A nanobody against adenylyl-sulfate kinase, one change at a time

A tryptophan sits on a helix of adenylyl-sulfate kinase, offering its broad, flat ring to a binder. That enzyme is our target, and the binder is a nanobody. All the structures here are computed, and every effect on binding is a prediction from a modelled interface, not a measurement.

The target sequence: MKPFVLWMTGLPCSGKTTIVKDLQRDIPNLAMLDGDELREWFSPKDFSKEARNEHNKRVAHLAKLLLKHGVSSVVSLVSPYMENRKTAREIVGASGQFAECYVKCSLAKCEERDVKGMYAKARKGEIKQFTGIDDPYEAPENADLTIDTEHEPPSESADKIRDFLRSKSLV

The starting nanobody: EVQLVESGGGLVQPGGSLRLSCAASGGTIRFSVIGWFRQAPGKEREFVAAILVVIGLTAYADSVKGRFTISADNSKNTAYLQMNSLKPEDTAVYYCAKPGSRRGGDWGQGTLVTVSS

A model of the two together, with the target as the first chain:
């Protein structure tokens, strides 16, 4: 069984973190890199595009390091630009062990959920360069897996990811 | 589902040392990042140190580099913060966390460290 990196991209409030917690219940030795939480730890006041790009690379390097130590990881991160995800794949560099998962959920539904109140703050101008409001999200065209969290519960999305990983002999 | 409980705080003199513990239950910390944070009265909570337990990779806030050391003991499912050369500015309630564990803003009680002459 080869270690893997599952790079989960999607709008804020698309359900990424909830799905990862479900996966951790029965996939052993799986590290969760909650990229949004880690960004708040190291760069709590810098929301610029440059800081987000730098953080994206940092998380990719952490995932690569875990992979080299035989530890699988799941990255939960908005990762809004196609170049972000391309750079992450290049940094990790392990063909067949890196998979991009697009967590698809419409902006309207993500904003309706708004579990952290972040869309509301962005609409008021209290947060700038917020993905989906005043900064773009470039949906993947060639993701290895697409999960539609708008129309299913988190457990169903997690099961689709498990099936995908089994089909690749990664679990 | 991993529960984290802080302990080891107390009153120490400037220049003294103290070791904080972050005991985990309900799951292993081995595959987690564990962080220490602190909040002084009237201040925002700030990052202190973090460890990616499985590979021992650490990071520190500039204000504590060289004085504090974060570590983990997998057999005890516990992370530690060794605090040396303590200053009055280190006075705060200290908290440990893993990413995603503090959603909703509930940081628990923490452990109080007071550095005073």
């Amino acid at each position: 069984m080869k270690p893997f990196v599952l790079w989960m991209t999607g709008l804020p409030c698309s359900g990424k973190t909830t799905i990862v917690k479900d996966l951790q219940r029965d996939i052993p030795n799986l590290a969760m890199l909650d990229g949004d939480e880690l960004r708040e730890w190291f760069s709590p006041k810098d929301f610029s595009k440059e800081a987000r790009n730098e953080h994206n690379k940092r998380v990719a390097h952490l995932a690569k390091l875990l992979l080299k130590h035989g530890v699988s990881s799941v990255v939960s991160l908005v990762s809004p630009y196609m170049e972000n995800r391309k750079t992450a794949r290049e940094i990790v560099g392990a063909s067949g062990q890196f998979a991009e998962c697009y967590v698809k959920c419409s902006l309207a539904k993500c904003e309706e959920r708004d579990v952290k109140g972040m869309y509301a703050k962005a609409r008021k101008g209290e947060i700038k360069q917020f993905t989906g409001i005043d900064d773009p999200y470039e949906a993947p065209e060639n993701a290895d897996l697409t999960i539609d969290t708008e129309h299913e519960p988190p457990s169903e999305s997690a099961d689709k990811i498990r099936d995908f990983l089994r089909s690749k002999s990664l679990v | 589902e991993v529960q984290l409980v802080e302990s080891g705080g107390g009153l120490v003199q400037p220049g003294g040392s103290l070791r904080l513990s972050c005991a985990a239950s309900g799951g292993t910390i081995r595959f987690s990042v564990i962080g220490w944070f602190r909040q002084a009265p009237g201040k925002e909570r700030e990052f202190v140190a973090a460890i990616l337990v499985v590979i021992g990779l650490t990071a520190y806030a500039d204000s504590v580099k060289g004085r504090f050391t974060i570590s983990a003991d997998n057999s005890k499912n516990t992370a530690y913060l060794q605090m040396n050369s303590l200053k009055p500015e280190d006075t705060a309630v200290y908290y440990c966390a893993k990413p995603g564990s503090r959603r909703g803003g509930d940081w628990g009680q923490g452990t109080l460290v007071t550095v005073s002459s």

Numbering runs sequentially along each chain, with no antibody scheme. The tryptophan is the target's Trp41, and the nanobody starts with Val33, Phe37, Phe47, Ala50 and Pro99 around it. Nearby, the target offers a greasy stretch around Leu65 and Leu66, and charged residues such as Lys21, Asp34 and Glu37. Each candidate is made from the best design so far and compared with it.

What is the net effect of R103Q, in CDR3? A predicted loss in binding. The nanobody's Arg103 forms a salt bridge with the target's Asp34, though it also sits near the positive Lys116. Glutamine gives up both for a hydrogen bond to the target's Lys21. The salt bridge seems to be worth more in this design, and the arginine stays.

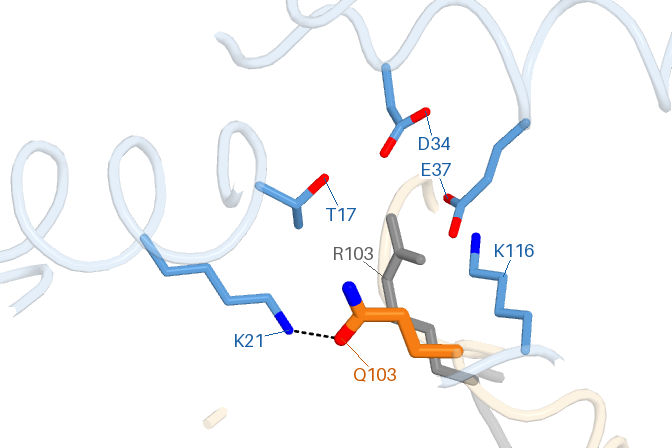
R103Q near the target's Lys21, Asp34 and Lys116, with the old side chain in gray, the new one in orange and target residues in blue. These views use one predicted model apiece and draw its polar contacts as dashes; a bond that most other predictions lack is treated as absent in the text.

Does a candidate with V33I in CDR1 and A50G and I55V in CDR2 gain or lose affinity? It is predicted to lose affinity. Val33 touches the target's Leu38 and Trp41, while isoleucine keeps only Trp41. Glycine at 50 loses alanine's contact with that ring, and valine at 55 still meets the target's Leu65 and His69. Thinner hydrophobic packing may be the cause, but no single change can be blamed. None is kept.

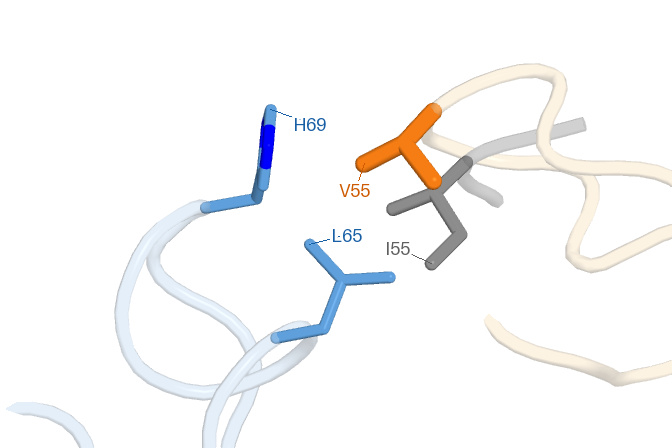
I55V beside the target's Leu65 and His69.

Is binding enhanced by P99Q, in CDR3? Yes, the model has it enhanced. Proline rests against the target's Glu37 and Trp41. Glutamine keeps those, extends to Asp34 and Leu38, and makes a hydrogen bond to the backbone of Asp34. A longer, neutral polar side chain appears to suit this spot, where acidic and hydrophobic residues meet. P99Q is carried forward.

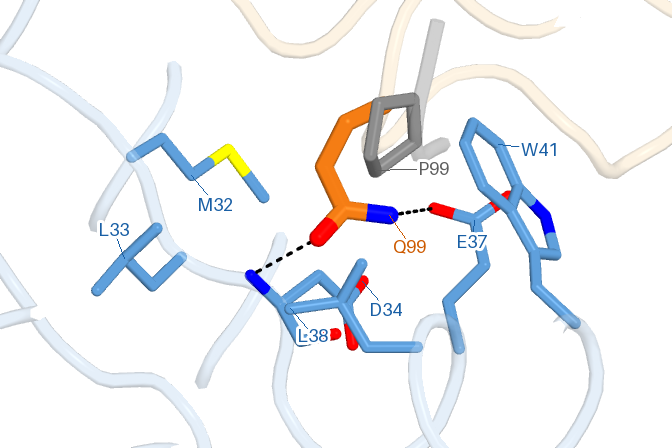
P99Q among the target's Asp34, Glu37, Leu38 and Trp41.

Is G105P, also in CDR3, an upgrade? Yes, it's a predicted upgrade. Glycine has no lasting contact with the target, whereas proline lays its ring against Glu37 and Trp41. The nanobody's Ala97 now reaches Trp41 too, its Phe31 gains contact with the target's Leu30 and Ala31, and its Arg103 no longer crowds Lys116. Proline probably helps by adding surface, and perhaps by stiffening the loop. It joins Gln99 in the best design so far.

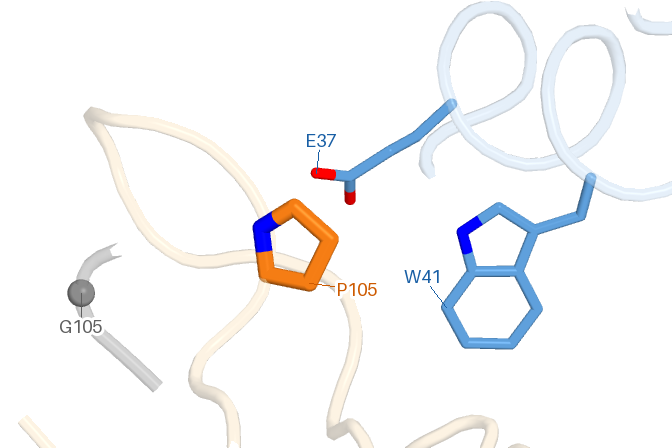
G105P by the target's Glu37 and Trp41, with the old binder laid onto the new pose.

What does F31H, in CDR1, do to binding? It brings a large predicted loss. Phe31 lies across the target's Asn29, Leu30, Ala31 and Val71. With histidine, the model cannot place the nanobody reliably, so there are no new contacts to read. A smaller, more polar ring may hold this patch less well, though that is only a guess about this particular design. Phenylalanine stays.

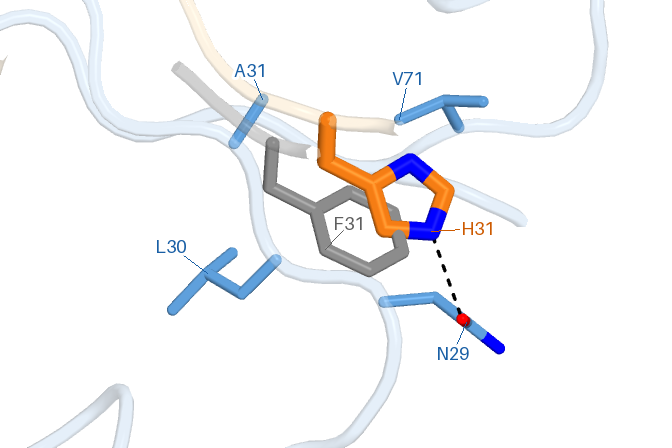
F31H near the target's Asn29, Leu30, Ala31 and Val71.

Does G100S, in CDR3, gain or lose affinity? It loses a great deal of predicted affinity. Gly100 makes a backbone hydrogen bond to the target's Glu37, and with serine the model finds no trustworthy arrangement of the complex. The contacts don't explain why so small an addition costs so much. The change is dropped.

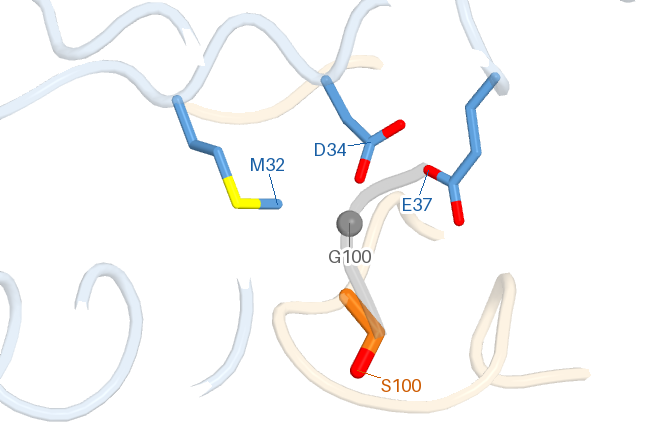
G100S near the target's Met32, Asp34 and Glu37.

Is binding enhanced by L57F in CDR2 together with S101G and R102G in CDR3? Yes, computed binding improves. Leucine at 57 touches the target's Leu65, and phenylalanine meets Leu62 instead. Ser101 only grazes the target's Thr17, while glycine there makes a backbone hydrogen bond to Lys21. Position 102 makes only glancing contact before and after.

Elsewhere, the nanobody's Phe31 gains a backbone-to-backbone hydrogen bond with the target's Met32, its Phe47 touches Trp41, and its Lys98 is no longer close to Lys21. A trimmer, less positive loop may settle better beside the target's lysines, but the credit belongs to the set. All three changes are carried forward.

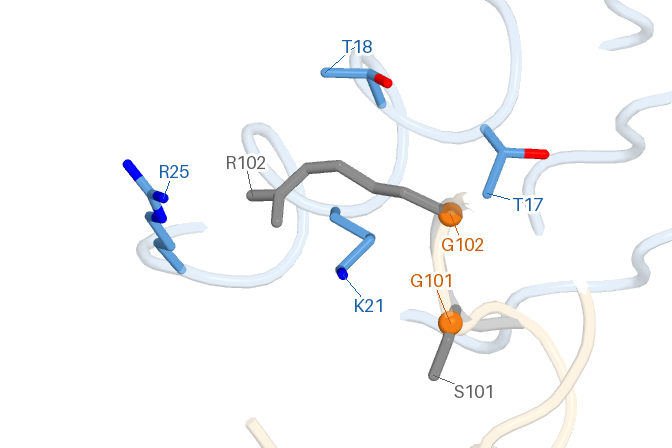
S101G and R102G near the target's Thr17, Thr18 and Lys21.

Is the combination of I34E in CDR1, F57G in CDR2 and G104L in CDR3 an upgrade? No, it's a steep predicted downgrade. Glycine at 57 loses the contact with the target's Leu62. Glutamate at 34 only brushes Trp41, as isoleucine does, and leucine at 104 gives up glycine's faint contacts with Glu37 and Lys116. The nanobody also loses packing against the target's Leu30, Leu33 and Val71. Removing a ring could hurt, as could putting a charge in place of a hydrophobic residue, but the effects can't be separated. The candidate is set aside.

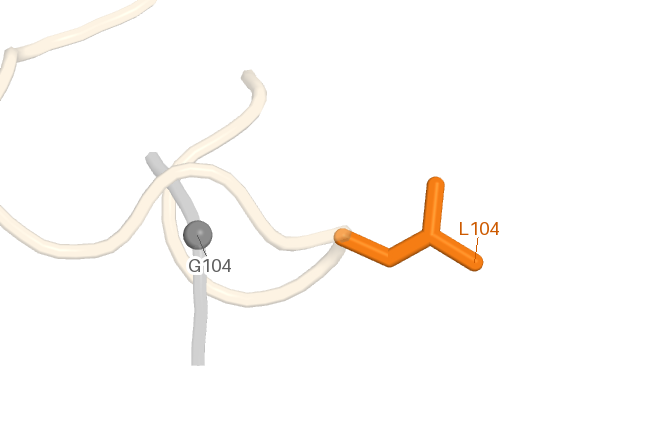
G104L with the old binder laid onto the new pose and no target residue close enough to be drawn.

What is the net effect of F57N in CDR2 with Q99E and P105E in CDR3? A net loss in modelled binding. Asparagine at 57 still reaches the target's Leu62 and adds Leu65. Glutamate at 99 keeps the hydrogen bond to the backbone of Asp34, but trades contact with Glu37 for Leu33. Glutamate at 105 loses proline's hold on Glu37 and Trp41, and the nanobody's Ala97 slips off Trp41 as well. Lost packing and added negative charge near an acidic patch are both plausible causes. None of these changes is kept.

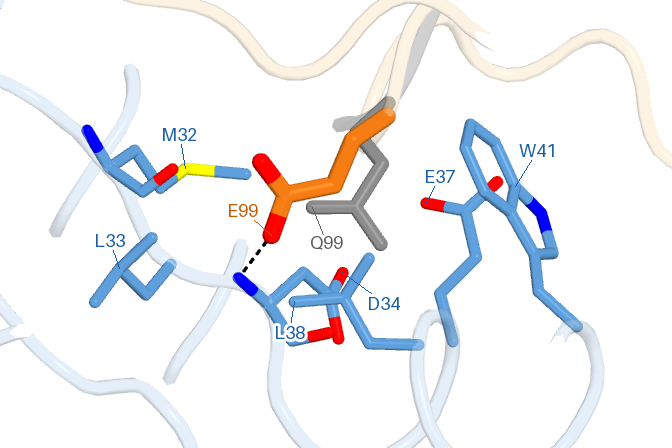
Q99E among the target's Leu33, Asp34, Glu37, Leu38 and Trp41.

Does G35V, in CDR1, gain or lose affinity? It is predicted to lose heavily. Glycine hardly reaches the target's Trp41, and valine presses against it. However, the nanobody's Phe31 loses its contacts with the target's Leu30 and Ala31 and its backbone bond to Met32. The likely reading is that glycine leaves room for the tryptophan, and filling that room shifts the nanobody. Gly35 stays.

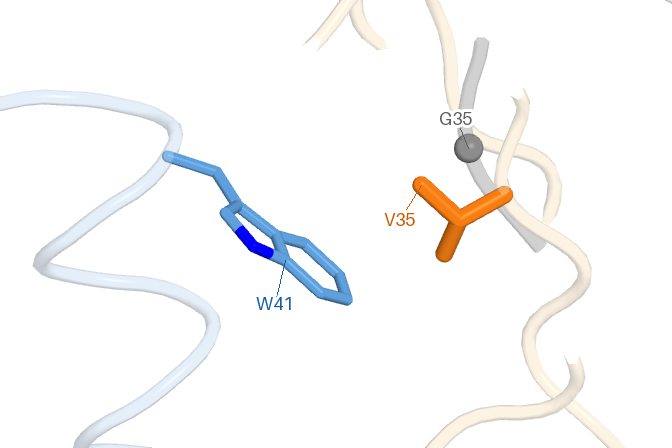
G35V beside the target's Trp41.

Is binding enhanced by F31Y, in CDR1? No, it is essentially unaltered in the prediction. Tyrosine keeps phenylalanine's contacts and the backbone bond to the target's Met32, and adds a hydrogen bond to Asn29. An exposed hydrogen bond often gains little because water offers the same thing, which may be the case here. Phe31 is retained.

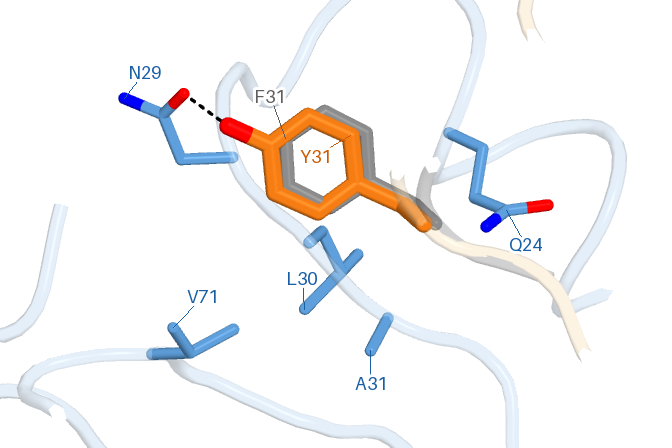
F31Y against the target's Asn29, Leu30, Ala31 and Val71.

Is R30G, in CDR1, an upgrade? No, the model calls it a sideways move. Neither arginine nor glycine makes lasting contact with the target, so this side chain seems to contribute little. A new hydrogen bond between the nanobody's Gln99 and the target's Glu37 brings no clear benefit, and Arg30 stays.

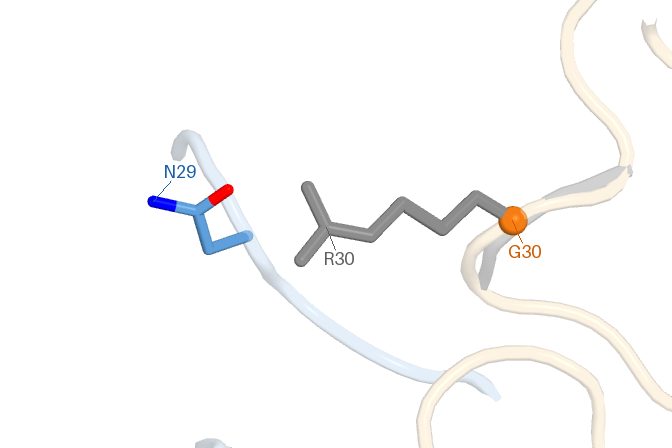
R30G near the target's Asn29.

What happens to binding with G100Y, G102F and G104R, all in CDR3? The predicted loss is large. Tyrosine at 100 trades the backbone bond to the target's Glu37 for hydrogen bonds to Gln24 and the backbone of Leu30, and leans on Met32. Phenylalanine at 102 turns a glancing contact into packing against the target's Thr17, Val20, Asp34 and Ser76, while arginine at 104 finds no partner. Meanwhile, the nanobody's Phe31 loses its hold on the target's Leu30, Ala31 and Met32. The bulkier loop seems to make its new contacts at the expense of established ones, and the glycines stay.

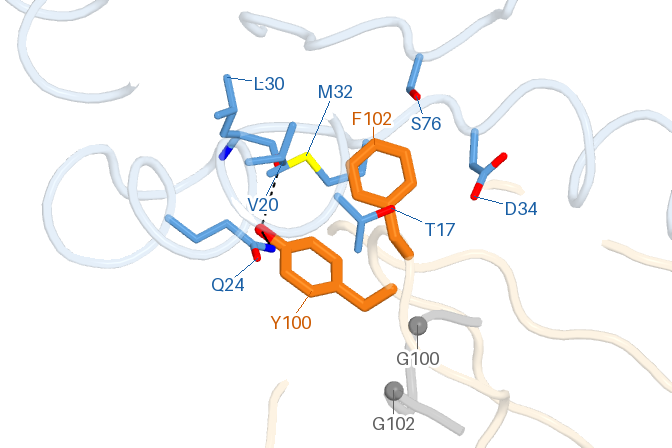
G100Y and G102F near the target's Thr17, Val20, Gln24, Met32 and Asp34, with the old binder laid onto the new pose.

Does G100V, in CDR3, gain or lose affinity? Neither; predicted affinity is conserved. Valine keeps the backbone bond to the target's Glu37. The nanobody's Gly101 switches its backbone bond from Lys21 to Glu37, and its Gly102 gains one to Lys116, but the Met32 bond and a contact with the target's Leu33 go. So position 100 can take a side chain in this design, and size alone can't explain the result with serine, which was tried before the neighbouring residues became glycines. Gly100 is kept.

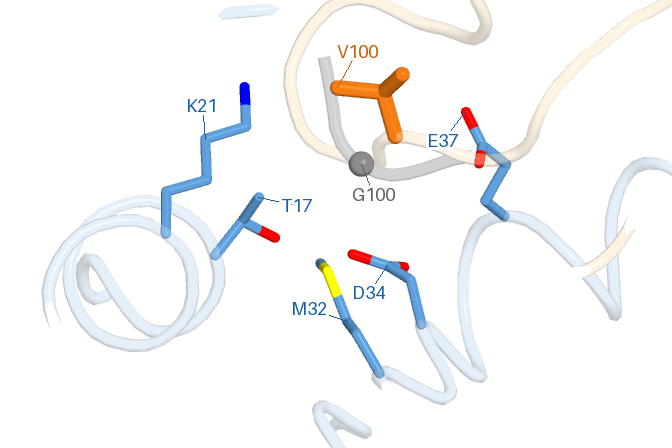
G100V near the target's Lys21, Met32, Asp34 and Glu37.

Is binding enhanced by F57Y, in CDR2? No, computed binding is about the same. Both rings rest against the target's Leu62, and the added hydroxyl finds no hydrogen-bond partner on the target. Either aromatic appears to serve, and Phe57 stays.

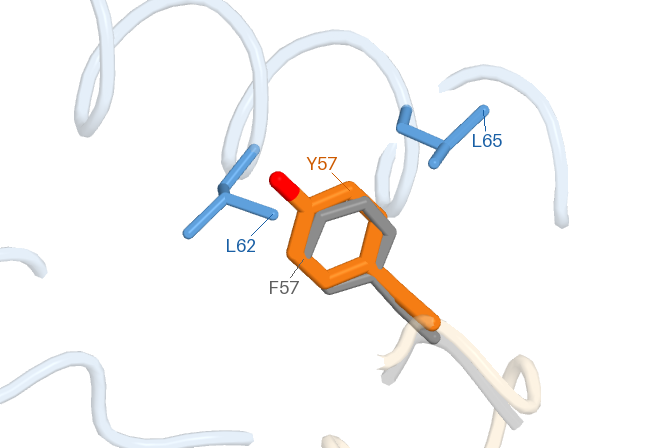
F57Y beside the target's Leu62 and Leu65.

Are R30K and F31H in CDR1, combined with G102L in CDR3, an upgrade? No, they make a sideways move in predicted binding. Lysine at 30, like arginine, stays clear of the target. Histidine at 31 loses the target's Val71 but keeps the other contacts and the Met32 backbone bond, and adds a hydrogen bond to Asn29. Leucine at 102 settles against the target's Thr17, Thr18 and Lys21, which glycine at most skims. Histidine is therefore tolerated here, although it fared badly alone in an earlier design. The accompanying changes or those adopted in between could account for that. The candidate is not kept.

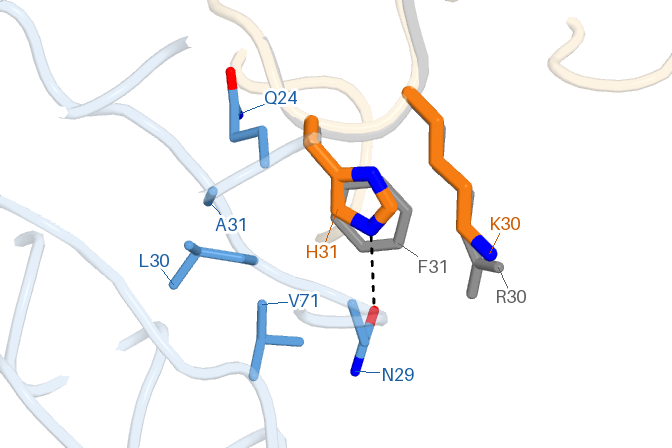
F31H and R30K near the target's Asn29, Leu30, Ala31 and Val71.

The best design overall carries L57F, P99Q, S101G, R102G and G105P. Its predicted binding is far better than the starting nanobody's, and its interface is modelled with confidence.

The final sequence: EVQLVESGGGLVQPGGSLRLSCAASGGTIRFSVIGWFRQAPGKEREFVAAILVVIGFTAYADSVKGRFTISADNSKNTAYLQMNSLKPEDTAVYYCAKQGGGRGPDWGQGTLVTVSS

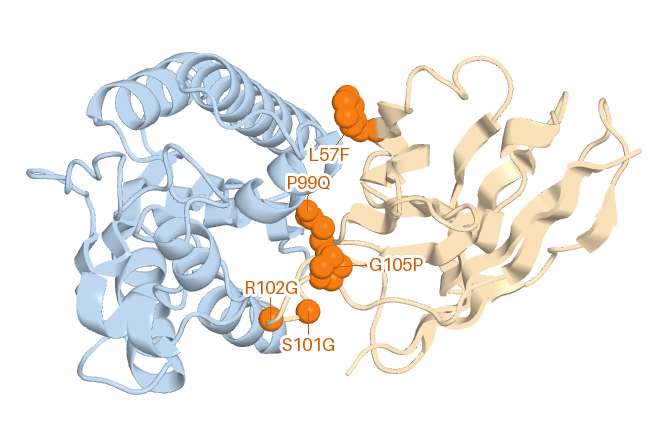
The whole final complex, with the target in pale blue, the nanobody in pale orange and the side chains that differ from the start as orange spheres.

So what does this target want? The predictions favor a snug, largely hydrophobic cradle for its Trp41, built from the nanobody's Val33, Phe37, Phe47, Ala50, Ala97 and Pro105, with glycine at 35 leaving room. They favor glutamine at 99, which touches the same ring and bonds to the backbone of the target's Asp34. At 31 they favor phenylalanine or tyrosine lying across the target's Asn29 to Ala31, with a backbone bond to Met32; histidine depends on context. In CDR2, the nanobody's Leu52, Val54, Ile55 and an aromatic at 57 cover the target's Leu62, Leu65, Leu66 and Val71.

In CDR3, the predictions favor a lean stretch from 100 to 102 whose backbone can bond to the target's Glu37 and Lys21, though valine at 100 or leucine at 102 can fit. Arginine at 103 is preferred to glutamine in the starting design, even though it ends up against the target's Val115 instead of bridging to Asp34. They count against valine at 35 and serine at 100 and, less certainly because those changes came in groups, against adding acids near the target's Asp34 and Glu37, stripping the side chain from 57 or loading the loop with several bulky residues. Above all, they favor new contacts that leave the existing ones in place.